Engineer: What is the starting design, and how does it sit on the target?

The target is a MaoC-like domain-containing protein from Actinomycetota: MTTTSTPLTIGQQAPARTYGPLTRTDFVKYQGASGDFHPLHHDELFARDTGFPTVFSVGMLQAGLLVSFVTDWLGLANLRRFKVRFAEKVWPADTLTCAATVADIYEADDGRRIRIEMTCTRQTGEHALVGDAEFLLD

The starting binder is a 69-residue minibinder: MDTFEYDADAGTATLVSGGKRYVFRVTLVDDDELVFDPIESDDDHFDPDAVVEASDDPSAEALYAAGDN

Backbone model:
Amino acid sequence: MTTTSTPLTIGQQAPARTYGPLTRTDFVKYQGASGDFHPLHHDELFARDTGFPTVFSVGMLQAGLLVSFVTDWLGLANLRRFKVRFAEKVWPADTLTCAATVADIYEADDGRRIRIEMTCTRQTGEHALVGDAEFLLD
Amino acid sequence: MDTFEYDADAGTATLVSGGKRYVFRVTLVDDDELVFDPIESDDDHFDPDAVVEASDDPSAEALYAAGDN
């Protein structure tokens, strides 16, 4: 079984992928799909009354983008762990760039594993997500 | 701190958001989708049977390609 057609090396990067610009409609579509109907993601008056300049994305929207990005690269069936921290918020008109780098390749009890470090970054340079994942290589 | 973590060995994912914790059972379907079924939360208003039918698929590619989320 292979996770890719080529051997991976520490420091290797997946080709970065850019999503967006994201829209308020994208946020609402994700709310309908996920069942997260919190008004911070669609209600301008509620968001402003709460102290935000406008509505913003559901964090799992961009987490879903990032997990799809890395699993397209290394194979969803090989995914053993995926962890992200929600850092900066994602706003209407943001463009998000997903990037990942092989940080370690090692022998584990269940075979070889790859640990990657990954980010989802706004056009401003601010990280919306920072995290790491582990894939079974063999 | 708000986080999301999937663990394939446990078959679960955990979302920490807004000071509350949400746990999902995770199933790999057809080797190309993860399906997240809510199973517990410390949010007293959480109902695991109230899952919205619009999407069970956390994959962003499937989400945007199918428009199912």

Analyst: Every structure and binding outcome here is computed, not measured. The binder's first strand pairs with a target strand, with backbone hydrogen bonds from Asp2, Phe4, Tyr6 and Ala8 to the target's Phe86, Val84, Phe82 and Arg80, respectively. Binder Phe4 and Leu15 cover target Met60 and Phe86, while binder Leu28 and Leu34 meet target Leu76. Binder Glu5 and Asp9 form salt bridges with target arginines.

Engineer: The first round is E5D+D32A. True or false: it binds about as well as the starting design?

Analyst: False; it is predicted to bind worse. Binder Asp5, though shorter than glutamate, still bridges to target Arg81 and rests against Lys83. Binder position 32 only grazes target Leu76 either way. The pose shifts, but the contacts do not explain the loss.

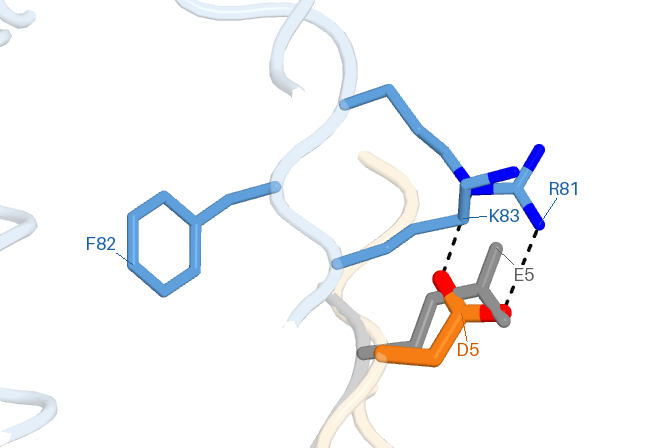
E5D beside target Arg81, Phe82 and Lys83, with the old side chain gray, the new one orange and target residues blue. In every panel, a dashed line is a polar contact in that particular model; some don't hold up in repeat predictions, and the text doesn't count them.

Engineer: Is L28E+D32R a gain or a loss?

Analyst: A large predicted loss. Binder Leu28, on the third strand, lies against target Leu76 and Ala77, whereas glutamate merely brushes Ala77. Binder Arg32 stays marginal. Putting a charge on a hydrophobic patch is the likely cost, although the substitutions are not separated.

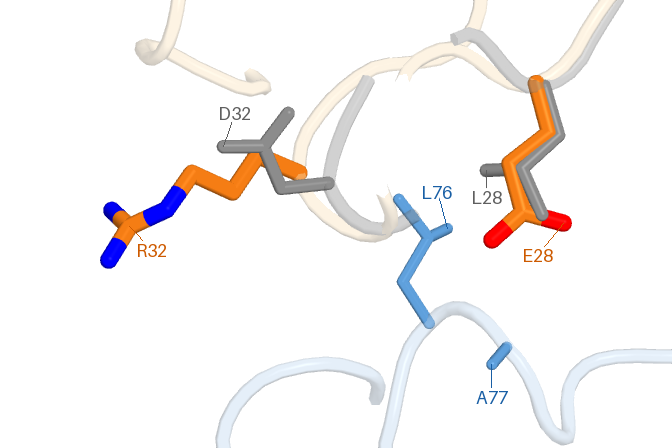
L28E+D32R with target Leu76 and Ala77.

Engineer: Before I order D31E+E33I, does it hurt binding?

Analyst: Yes, predicted binding suffers badly. Binder loop residue 31 gives up a faint contact with target Leu76 and keeps one with Ala77, while strand residue 33 still just skims Leu76. The pose moves, but such small contact changes leave the drop unexplained.

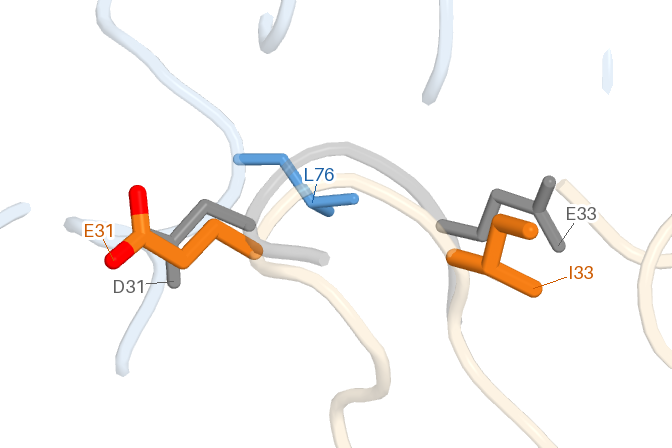
D31E+E33I near target Leu76.

Engineer: How would binding shift with A8E+D9Q+A54I?

Analyst: It would likely weaken sharply, and the binder can no longer be placed with confidence. In the working design, the loop after the first strand holds target Arg80 through Ala8 and bridges to Arg80 and Arg113 through Asp9. Neutral glutamine cannot form those salt bridges, which may matter. Binder Ala54 has no stable contact to lose.

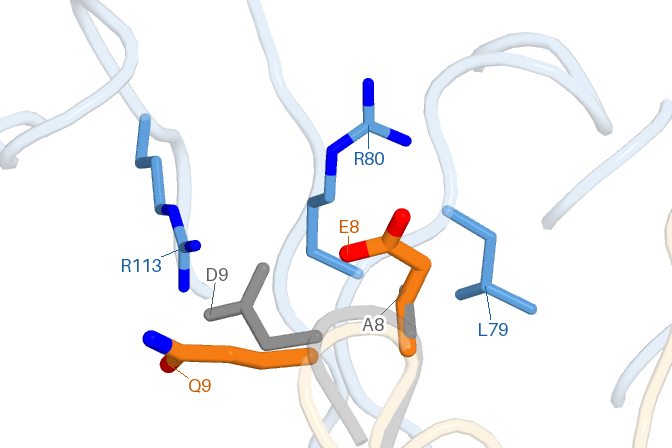
A8E+D9Q with target Leu79, Arg80 and Arg113.

Engineer: Is L15F+L63F+D68N a better binder than the working design?

Analyst: No, it is modelled as poorer. Binder Phe15 covers target Met60 and Phe86, as leucine does. In a shifted pose, binder helix residue 63 trades target Tyr30 for Met60, and residue 68 stays off the interface. The larger rings may fit less comfortably, but neither can be singled out.

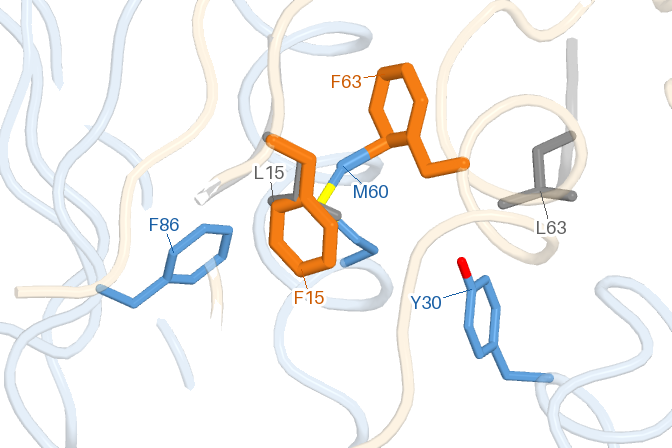
L63F and L15F with target Tyr30, Met60 and Phe86, the old binder laid onto the new pose.

Engineer: My claim is that D2W+E61I binds about as well as the working design. True or false?

Analyst: False; predicted binding is far worse. Binder Trp2 retains the backbone bond and packing with target Phe86. The faint contact of binder helix residue 61 moves from target Ser68 to Tyr30 and Met60. As the pose shifts, binder Leu15 loses target Phe86, so the added hydrophobic bulk may be disturbing existing packing.

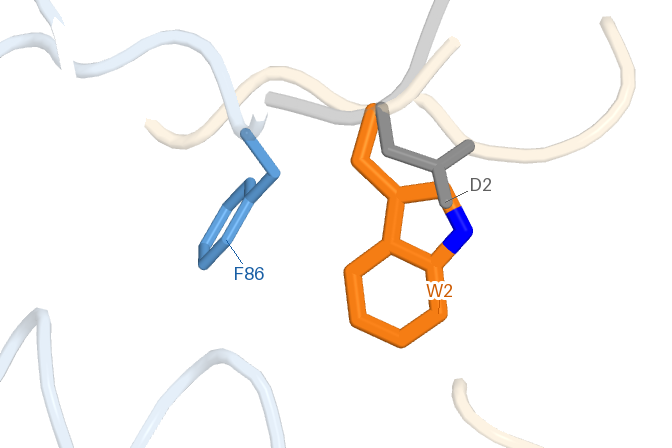
D2W beside target Phe86.

Engineer: Would you call D9E+A54D+A60D a gain or a loss?

Analyst: A heavy loss in the predictions, with no reliable placement of the binder. Binder Glu9 keeps its charge but is longer, which may suit target Arg80 and Arg113 poorly. However, binder Ala54 and Ala60 have no steady target contact, and aspartates there could destabilize their own strand and helix. Both variants that replace Asp9 also replace Ala54, so the cause stays open.

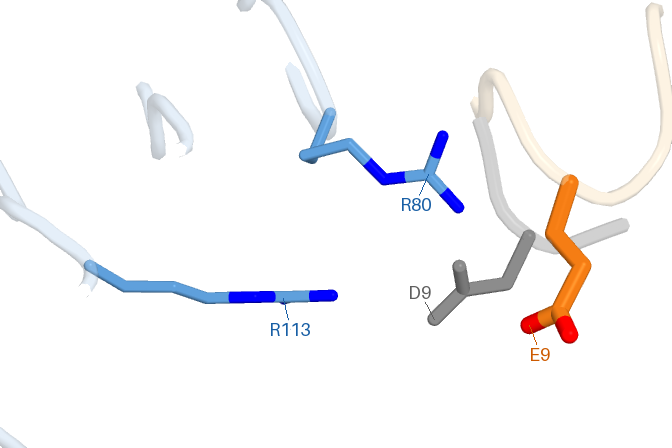
D9E with target Arg80 and Arg113.

Engineer: Does Y22R+S59V hurt binding?

Analyst: No, it is predicted to help. Binder Tyr22, on the third strand, has no stable contact, but arginine there forms a salt bridge with target Asp36. In the binder's helix, Ser59 only grazes target Gly64 and Val67, while hydrophobic valine packs against Leu65. The pose shifts, and binder His45 gains a backbone bond to target Phe37 and contacts with His38 and Pro39. Either substitution could be responsible, and both enter the working design.

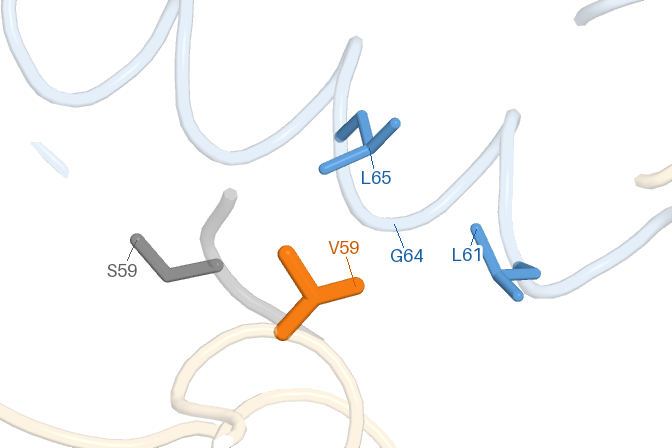
S59V with target Leu61, Gly64 and Leu65, the old binder laid onto the new pose.

Engineer: What happens to binding if we add F46V+E53R+D68R?

Analyst: It probably strengthens. Binder loop residue 46 moves from target Gly35 to Asp36, and neither new arginine makes a lasting contact. Binder Arg22 loses its salt bridge, and binder Asp47 stops packing against target Phe37, so the gain is not obvious from contacts. The smaller valine may fit this loop better, or the arginines may usefully temper a very acidic binder. All three are carried forward.

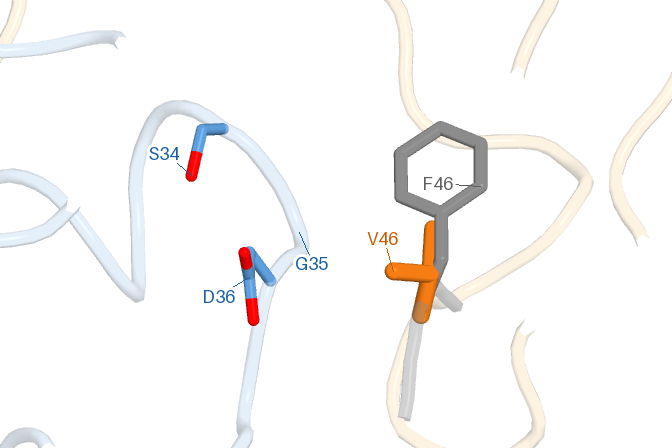
F46V with target Ser34, Gly35 and Asp36.

Engineer: Does D30G+A50P+L63I improve on that working design?

Analyst: No, it is computed to be poorer. Binder residue 30 makes no steady contact either way. Binder Pro50 gives up light contact with target Ser34 and Gly35, and Ile63 with target Asp26. The pose shifts, separating binder Tyr6 from target Phe82 and binder Asp31 from target Ala77, and breaking binder His45's backbone bond. These indirect losses may be the cost.

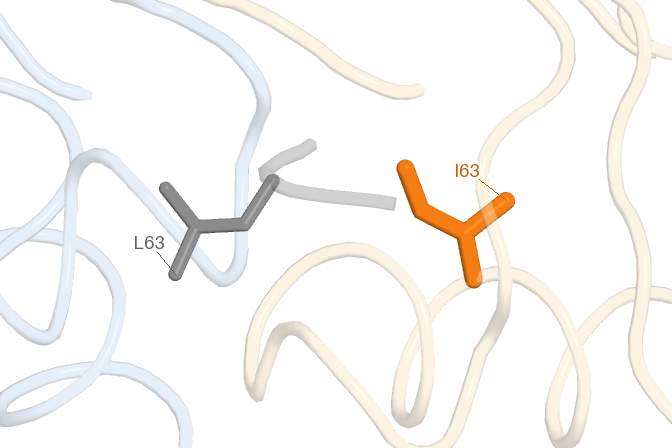
L63I, with the old binder laid onto the new pose and no target residue close enough to draw.

Engineer: True or false: D30G+V46P+G67A matches the working design?

Analyst: False; it is expected to bind worse. Binder loop positions 30 and 67 remain off the interface. Pro46 loses target Asp36, and in the shifted pose its neighbor His45 lets go of target Phe37, His38 and Pro39. Proline restricts the backbone and may bend this loop away.

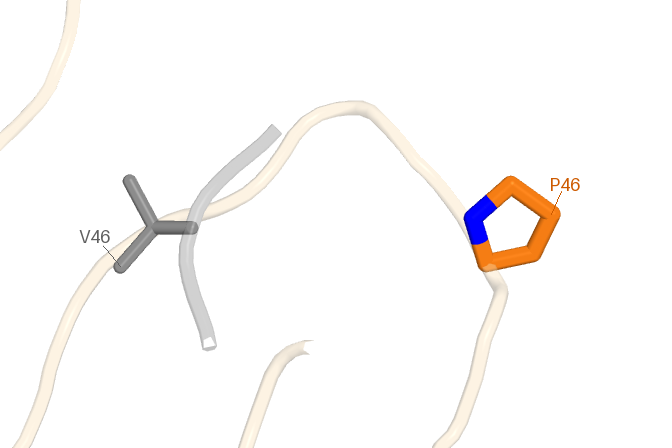
V46P, with the old binder laid onto the new pose and no target residue near enough to show.

Engineer: Is A50P+L63I+G67A a gain or a loss?

Analyst: Seemingly neither; the prediction is a wash. Binder Pro50 and Ala67 make no stable contact, but Ile63 now reaches target Phe82. In the new pose, binder Glu5 and Asp7 pack against target Arg81, and binder Asp57 hydrogen-bonds to target Tyr30. Meanwhile binder Tyr6 loses target Leu79, and binder Leu15 loses target Met60 and Phe86. These changes may cancel, and the working design stays.

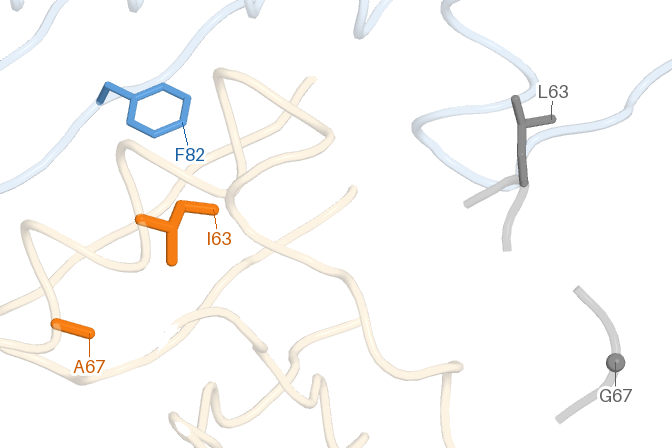
L63I+G67A with target Phe82, the old binder laid onto the new pose.

Engineer: Would ordering V46S+A50Q+L63E cost us any binding?

Analyst: Yes, predicted binding suffers. Binder Ser46 loses target Asp36, Gln50 only skims target Gly35, and Glu63 brushes target Lys29 instead of Asp26. The pose moves, and binder His45 again loses its hold. Serine and proline both accompany that loss, suggesting that a hydrophobic side chain such as valine helps seat the loop.

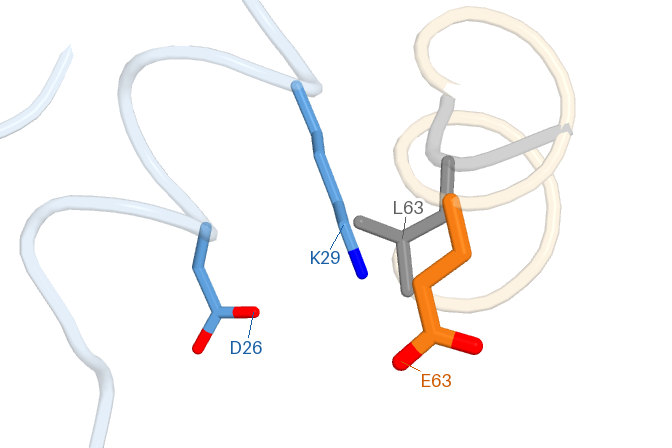
L63E with target Asp26 and Lys29.

Engineer: Which way would T3Y+L63F+A65R move binding?

Analyst: It would likely weaken. Binder Tyr3 packs against target Lys83, replacing faint contacts with Val84, Arg85 and Phe86. Binder Phe63 nestles among target Met60, Ala63, Gly64, Val67 and Phe82, and binder Arg65 grazes target Ala33 and Ser34. With the pose shifted, binder Glu5 bridges to target Lys83, and binder Val59 reaches target Val67 and Leu76. Yet binder His45 loses target Pro39, and binder Val52 loses target Ser34. The new packing may come at that loop's expense.

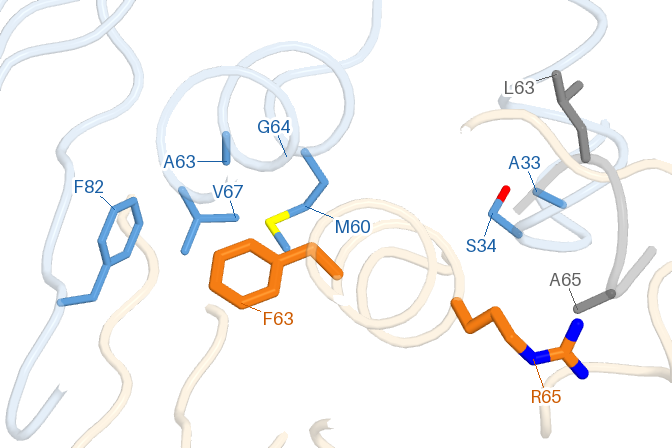
L63F+A65R with target Ala33, Ser34, Met60, Ala63, Gly64, Val67 and Phe82, the old binder laid onto the new pose.

Engineer: Is D30G+G67A better than the working design?

Analyst: No, they are predicted to be on par. Neither binder loop position holds the target before or after. The working design stays, and the result points toward V46P as the liability in D30G+V46P+G67A.

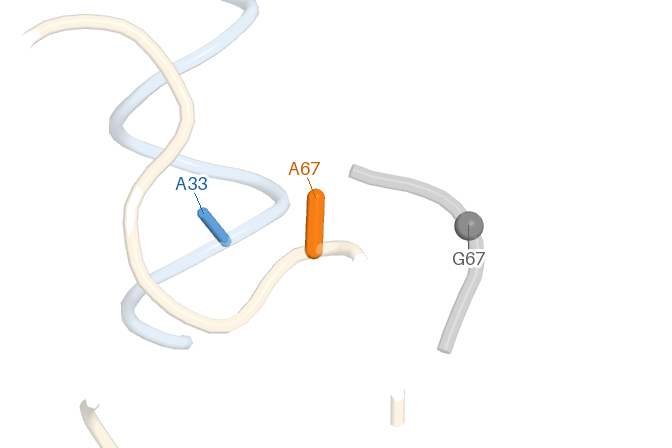
G67A with target Ala33, the old binder laid onto the new pose.

Engineer: I claim V46P+G67A binds about as well as the working design. True or false?

Analyst: False; it is modelled to bind worse. Binder Ala67 makes no steady contact, Pro46 loses target Asp36, and His45 detaches from target Phe37, His38 and Pro39 as the pose shifts. Since G67A appears in two neutral variants, proline at 46 is the probable cause.

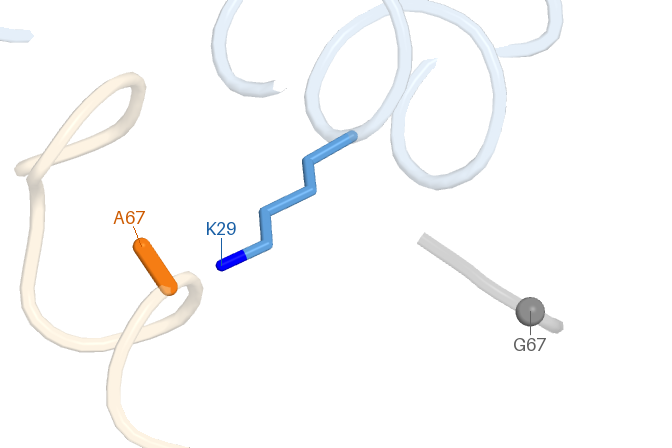
G67A with target Lys29, the old binder laid onto the new pose.

Engineer: Which design is best overall, and what does this target want?

Analyst: The best carries Y22R+F46V+E53R+S59V+D68R. It is predicted to bind far better than the start, with a confidently modelled interface: MDTFEYDADAGTATLVSGGKRRVFRVTLVDDDELVFDPIESDDDHVDPDAVVRASDDPVAEALYAAGRN

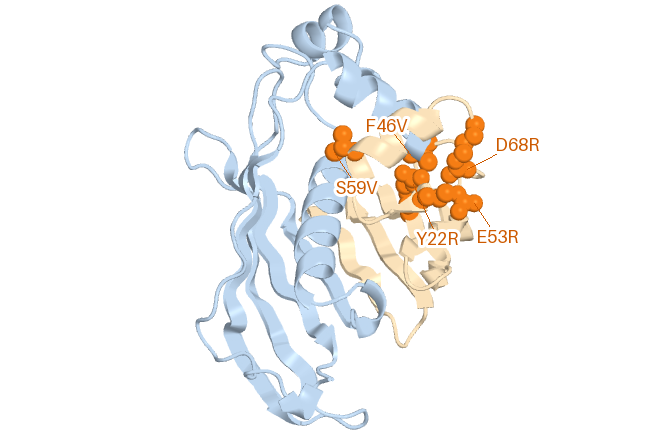
The final complex, with the target pale blue, the binder pale orange and side chains that differ from the start as orange spheres.

The predictions favor a binder strand paired along target Arg80 to Phe86. Binder Phe4 and Tyr6 supply aromatic packing, Leu15 covers target Met60 and Phe86, and Leu28 and Leu34 give hydrophobic cover to target Leu76. Acidic binder Glu5 meets target Arg81, while Asp9 meets target Arg80 and Arg113.

They also favor a second hold, on target Ser34 to Pro39. Binder His45 and Asp47 make backbone bonds there, Val46 and Val52 provide compact hydrophobic packing, and Arg22 hydrogen-bonds to the backbone of target Ser34. Val59 and the arginines at 53 and 68 arrive with predicted gains, though their individual roles are unresolved.

The predictions most clearly disfavor proline at binder position 46. With less certainty, since substitutions come together, they argue against serine there, a charge at 28, replacing Asp9 or Ala54, and phenylalanine at 63. Extra contacts are not enough when they come with a looser hold on the target's strand or loop.